The starting design is a 75-residue helical minibinder that lies against a helix of its target, a Holliday junction resolvase RusA-like endonuclease from Alphaproteobacteria. All structures and binding effects described here are computed predictions, not measurements.

The target's sequence: MTSIHITVPGTPQGKGRARFGNGRTYTPAKTVAYEGLIALAAEQAMGACEKLEGPVFLTITATFDIPKSRAKKVAKTMVNGIAWHTAKPDGDNILKAVGDGLNGIVWKDDSQVAFSKCMKMYGEKPGLDILVEVLP

The starting binder's sequence: NEFLAFILAFLAGPDEGLVAEFRRFLRQQSRRELRRFKRMLRRMKRYVRRNLGDEAELEDREDQLDFMAQLIDEV

Predicted complex (target, then binder):
Amino acid sequence: MTSIHITVPGTPQGKGRARFGNGRTYTPAKTVAYEGLIALAAEQAMGACEKLEGPVFLTITATFDIPKSRAKKVAKTMVNGIAWHTAKPDGDNILKAVGDGLNGIVWKDDSQVAFSKCMKMYGEKPGLDILVEVLP
Amino acid sequence: NEFLAFILAFLAGPDEGLVAEFRRFLRQQSRRELRRFKRMLRRMKRYVRRNLGDEAELEDREDQLDFMAQLIDEV
């Protein structure tokens, strides 16, 4: 089974809304920086590996720091030992940022993603854990 | 990856503490690793230049990445 595991440090971010300026549509600077970081991490994980072909599964675990002001609330809402994150950014926006960041590096086009899942949780080490699996 | 974390932090706005931490980190790296880090900064600059529309934002981000590269050269 072929799989690629990519780790991206820092508080997870979702793709920001396009902005207008000087008669053009552009992606916000923060989003561009984060997608660039995802792309760099993907290149490191791929090494000499060829881009994945065919359908793939994309699994993202987005881990957020627990704000001190919310530690008690987060502890109270744990389910099966997991503290789930239910605030912004939305999971679909994280999927968009990761998909854009991996294009042309892990795969040719994110249309190859036949199944995707984004899990958001609190933890001690904020970041993205990205698993890409080639489907049989 | 510590270097990716430094890139993220520098793009958010470096301070004296961050710069000092980065210098300490760099002194622990091999020459091969430092060359790899510079290649990563060049790729990040290319990505930023290709995708940012706001000239002032672009200049700031490029300056931050250039500063990191300068710090690597000083090791």
């Amino acid at each position: 089974m072929t799989s690629i595991h990519i780790t991206v440090p820092g508080t997870p971010q979702g793709k920001g809304r396009a902005r207008f300026g000087n008669g053009r549509t552009y992606t916000p600077a923060k989003t561009v920086a984060y997608e660039g970081l995802i792309a760099l991490a993907a290149e490191q994980a791929m090494g000499a590996c060829e881009k994945l072909e065919g359908p793939v599964f994309l699994t993202i675990t987005a881990t957020f720091d627990i704000p001190k002001s919310r530690a008690k609330k987060v502890a109270k809402t744990m389910v099966n030992g997991i503290a789930w994150h239910t605030a912004k950014p939305d999971g679909d926006n994280i999927l968009k940022a990761v998909g854009d960041g991996l294009n042309g590096i892990v795969w040719k086009d994110d249309s190859q993603v036949a199944f995707s899942k984004c899990m958001k949780m609190y933890g001690e080490k904020p970041g993205l854990d990205i698993l890409v699996e080639v489907l049989p | 990856n510590e270097f990716l974390a430094f890139i993220l932090a520098f793009l958010a706005g470096p301070d004296e503490g961050l710069v000092a931490e980065f210098r300490r980190f760099l002194r622990q790296q091999s020459r091969r690793e430092l060359r790899r880090f510079k290649r990563m900064l060049r790729r990040m600059k290319r990505y930023v230049r290709r995708n940012l529309g706001d000239e002032a934002e672009l200049e700031d981000r490029e300056d931050q990445l250039d500063f990191m590269a300068q710090l690597i050269d000083e090791v």

From the binder's first helix, L4, A5, I7 and L8 cover a nonpolar patch formed by target P9, L37, L40 and A41. From its third helix, M40, R43, M44, Y47 and N51 follow the target helix from Q44 back to V32. Binder L52 and G53 in the next loop, with E57 in the fourth helix, reach the region of target R24, A29 and V32. Each mutant is made from and compared with the current lead, initially this design.

What happens with G53I, at a binder loop glycine whose backbone hydrogen-bonds to target R24?

Predicted binding is about the same, and the mutation is not kept. The isoleucine loses the hydrogen bond and finds no lasting contact in exchange, which suggests that this bond contributes little.

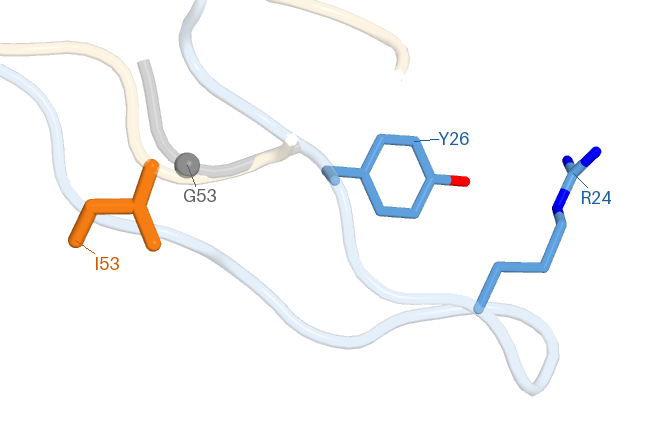
Binder mutation G53I is shown with target R24 and Y26, with the old residue in gray, the new one in orange and the target's residues in blue. Only one of the repeated predictions is pictured each time, with dashes for its possible hydrogen bonds; only those that persist from model to model count as bonds in the text.

In the binder's first helix, I7 rests against target L37. How does I7V compare?

It ranks lower, so I7 stays. The mutant has no reliably modelled position on the target, leaving its contacts unknown. Valine keeps the branching of isoleucine but is one carbon smaller, and it may fall short of target L37.

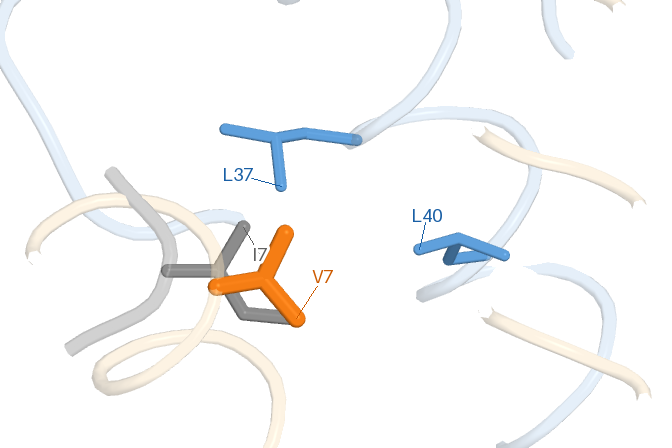
Binder mutation I7V is shown with target L37 and L40.

Binder R43, in the third helix, lies against target L40 and forms a salt bridge with target E43. What does R43M do?

The ranking hardly moves, and arginine is retained. Methionine cannot form a salt bridge, although its long, flexible chain might stand in for the nonpolar stem of arginine. That remains a guess, because the placement of this mutant is uncertain.

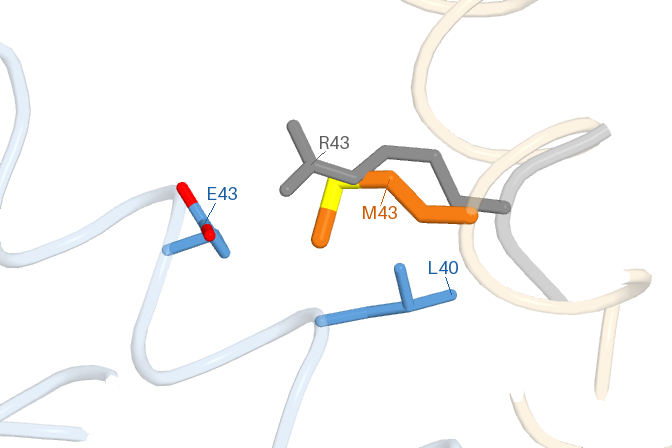
Binder mutation R43M appears beside target L40 and E43.

Near the end of the third helix, binder N51 touches target V32. What is the effect of lengthening it with N51Q?

Predicted binding is essentially unchanged, so the current lead stands. Glutamine still meets target V32, while the contacts of binder Y47 with target V32 and binder E57 with target A29 drop away. Either amide seems to serve here.

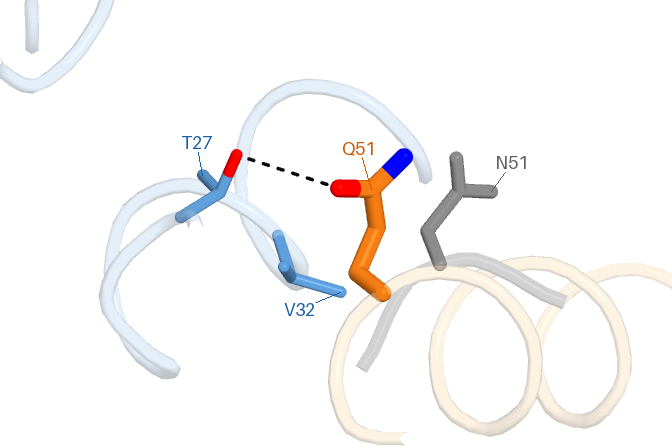
Binder mutation N51Q is drawn with target T27 and V32.

Binder L4, in the first helix, sits among target P9, L37, L40 and A41. How does L4F fare?

This mutation is predicted to diminish binding and is discarded. No dependable bound arrangement emerges. One plausible reading is that leucine already fits the space between these residues, and that a wider, rigid ring fits poorly despite being hydrophobic too.

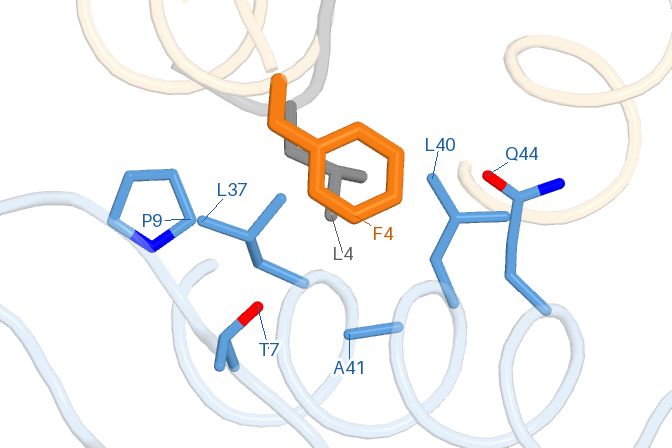
Binder mutation L4F is shown among target T7, P9, L37, L40, A41 and Q44.

Next door, binder A5 contacts target P9. What follows from A5E?

The mutant ranks about level with the current lead and is not adopted. How it sits on the target is unclear, so contacts cannot explain why a charged side chain beside the nonpolar proline makes so little difference.

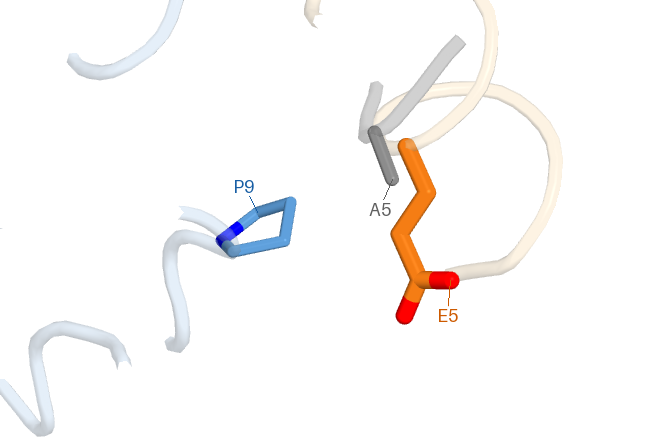
Binder mutation A5E appears next to target P9.

In the fourth helix, binder R61 only grazes target A29. What comes of R61Y?

Predicted binding is far stronger, and this mutant becomes the current lead. The tyrosine lies against target A29 and A33 and hydrogen-bonds to the backbone of A29. Alanines leave a helix surface low and its backbone accessible, which probably suits a flat ring tipped with a hydroxyl better than a flexible, charged arginine.

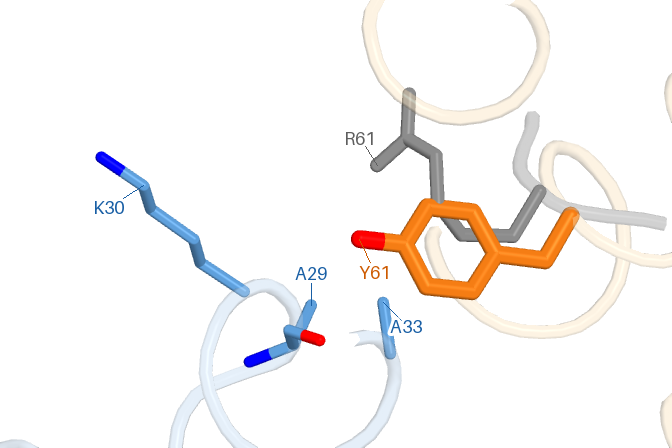
Binder mutation R61Y is shown with target A29, K30 and A33.

With Y61 in place, binder M44 in the third helix presses against target A33, G36 and L40. How does the similarly sized replacement in M44Q perform?

It ranks far lower, and methionine stays. Glutamine still touches target G36 and L40 and hydrogen-bonds to the backbone of target A33 and L37. Elsewhere, binder R43 gains packing against target E43, but binder L52 leaves target V32 and binder Y61 loses its hydrogen bond. The new bonds probably do not repay the cost of taking a polar amide out of water and disturbing nearby contacts.

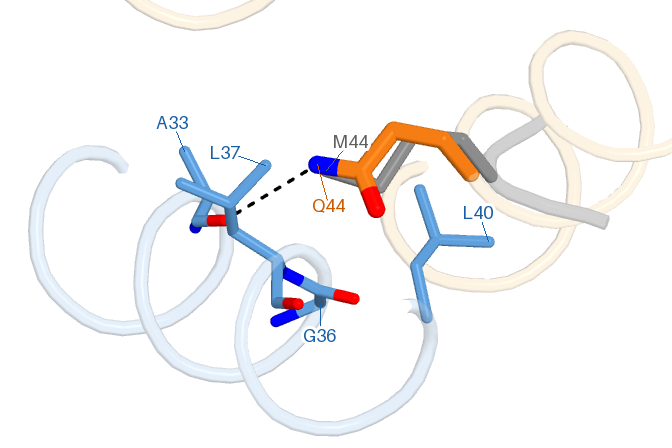
Binder mutation M44Q is drawn with target A33, G36, L37 and L40.

In the current lead, the binder's loop residue G53 just brushes target R24. What does G53I do in this setting?

There is no appreciable change in predicted binding, so glycine remains. This time the isoleucine settles against target R24 and Y26. Added contact at this edge of the interface apparently brings little net benefit.

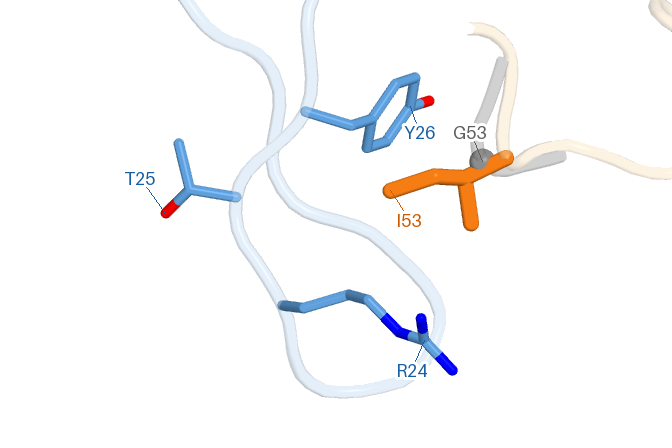
Binder mutation G53I is shown with target R24, T25 and Y26.

Binder D54, in the same loop, has no consistent contact with the target. Where does D54G rank?

It ranks lower and is set aside. Glycine makes no consistent contact either, so the interface offers no explanation. The cause may lie within the binder, where a second consecutive glycine could loosen the loop between the third and fourth helices.

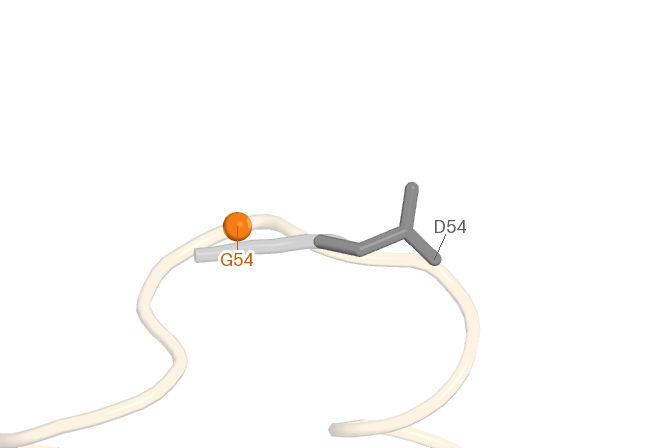
Binder mutation D54G is shown with the old binder laid onto the new pose and no target residue near enough to draw.

Binder Y61 covers target A29 and A33 and hydrogen-bonds to the A29 backbone. What results from Y61L?

Predicted binding is weaker, and tyrosine is kept. Leucine only skims the two alanines and has no hydroxyl for the hydrogen bond. Binder R43 gains packing against target E43, while binder R36 loses a hydrogen bond to target Q44. Hydrophobic character alone seems insufficient at position 61 without the reach of tyrosine.

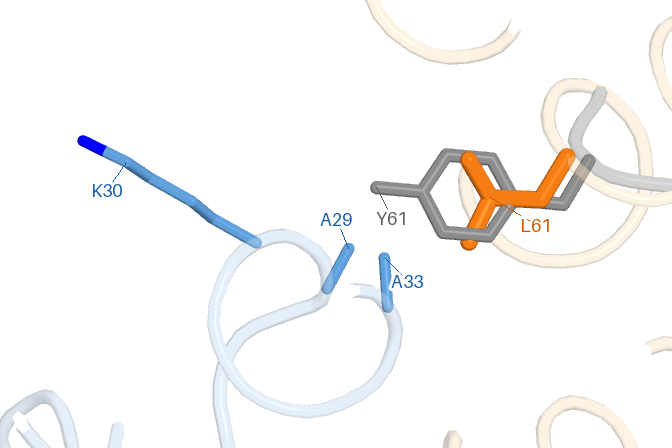
Binder mutation Y61L appears with target A29, K30 and A33.

How about Y61N, which swaps that same ring on target A29 and A33 for a small polar amide?

This mutation is predicted to diminish binding greatly, so the current lead is unchanged. Asparagine scarcely reaches either alanine, and the contacts of binder Y47 with target V32 and binder L52 with target A29 disappear. Although it can donate hydrogen bonds, asparagine is probably too short to make this one, and it offers less nonpolar surface than leucine.

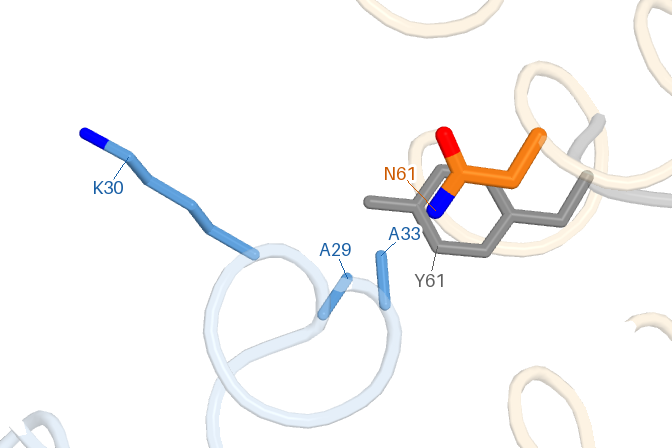
Binder mutation Y61N is drawn beside target A29, K30 and A33.

And what of Y61W, which puts a larger aromatic group where the binder's tyrosine meets target A29 and A33?

The mutant ranks far lower and is dropped. Its placement is too uncertain to show contacts. Tryptophan is bulkier and holds its hydrogen-bond donor in a different position, so the variants together suggest that this site favors the particular length, shape and hydroxyl of tyrosine.

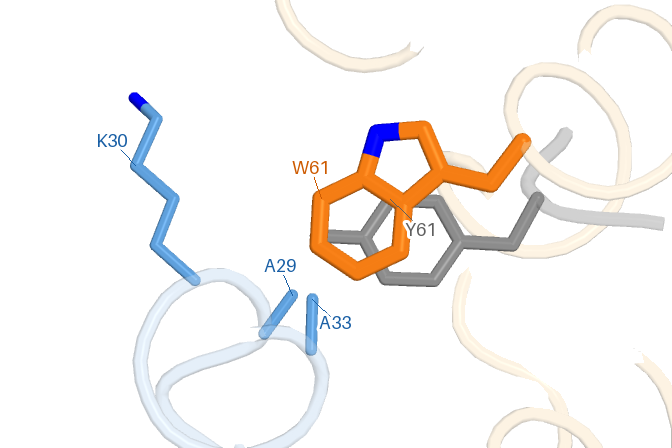
Binder mutation Y61W is shown near target A29, K30 and A33.

Binder Y47, in the third helix, spreads across target V32, E35, G36 and A39. What is the effect of Y47L?

Predicted binding is much weaker, and Y47 stays. Leucine keeps target G36 and A39 but gives up V32 and E35, while binder R43 gains packing against target E43. A broad ring can probably span the shallow surface around target G36 in a way that leucine cannot.

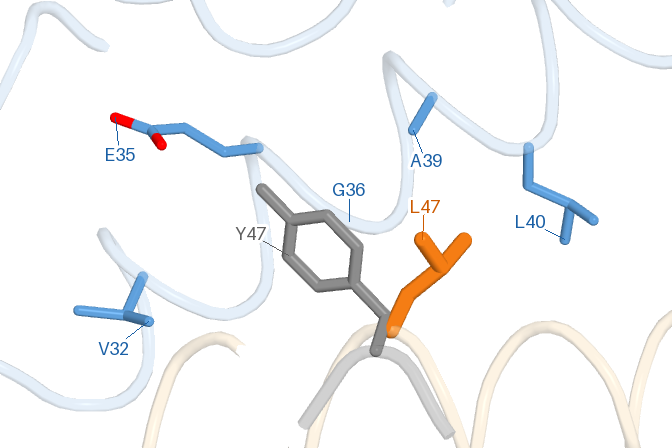
Binder mutation Y47L appears with target V32, E35, G36, A39 and L40.

Binder R43 still leans on target L40 and pairs its charge with target E43. How does R43V compare?

It ranks far below the current lead, which keeps its arginine. Valine touches target L40 and E43 but forms no salt bridge. Lost charge may not be the whole reason, since R43M makes little difference, albeit in the starting design and with an uncertain structure. Valine is also short and branched near the backbone, which may cost both reach and helix stability.

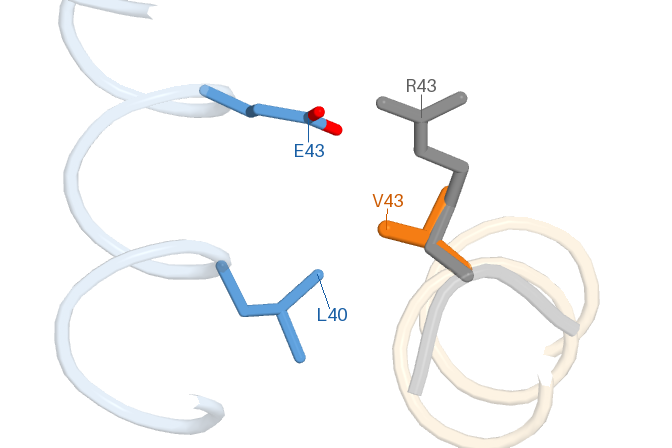
Binder mutation R43V is drawn with target L40 and E43.

Back in the first helix, binder A5 rests its methyl group on target P9. What does A5L do?

It is predicted to boost binding, and the mutant becomes the current lead. Leucine keeps the contact with target P9. Along the same helix, binder L8 gains target A33 and Y34 and binder L11 gains target A33, while binder L4 loses target A41. The larger nonpolar side chain may cover the proline better and shift how the helix sits. Since glutamate brings no gain in the starting design, size alone is an unlikely explanation.

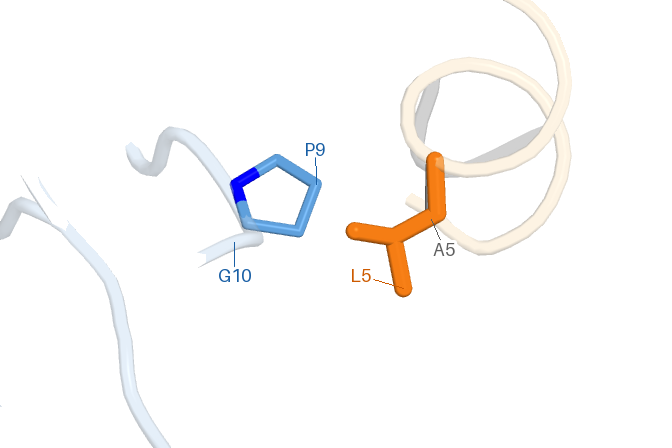
Binder mutation A5L is shown with target P9 and G10.

The best design overall carries R61Y and A5L. It ranks far higher than the starting design, and its interface is predicted with confidence.

Its sequence: NEFLLFILAFLAGPDEGLVAEFRRFLRQQSRRELRRFKRMLRRMKRYVRRNLGDEAELEDYEDQLDFMAQLIDEV

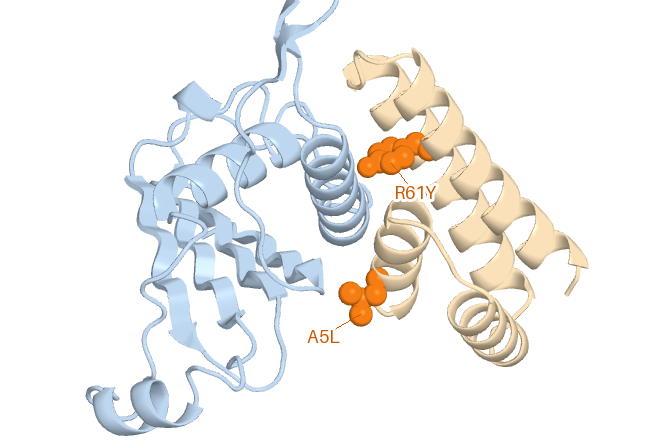
The whole final complex is shown with the target in pale blue, the binder in pale orange and the side chains that differ from the start as orange spheres.

The predictions favor a binder that covers the target helix from A29 to Q44, along with nearby P9, using closely fitted and largely nonpolar side chains. Over the target's alanines and glycine, they favor tyrosine at binder position 61 for packing and a backbone hydrogen bond, a broad ring at 47 and nonpolar methionine at 44. Around target P9, L37 and L40, they favor leucines at binder positions 4 and 5 and isoleucine at 7. Binder position 43 appears to need a long side chain, with arginine also pairing with target E43.

The mutations tried at binder positions 51 and 53 make little predicted difference. The binder changes to avoid, by these predictions, are phenylalanine at 4, valine at 7 or 43, glutamine at 44, leucine at 47, glycine at 54, and leucine, asparagine or tryptophan in place of Y61.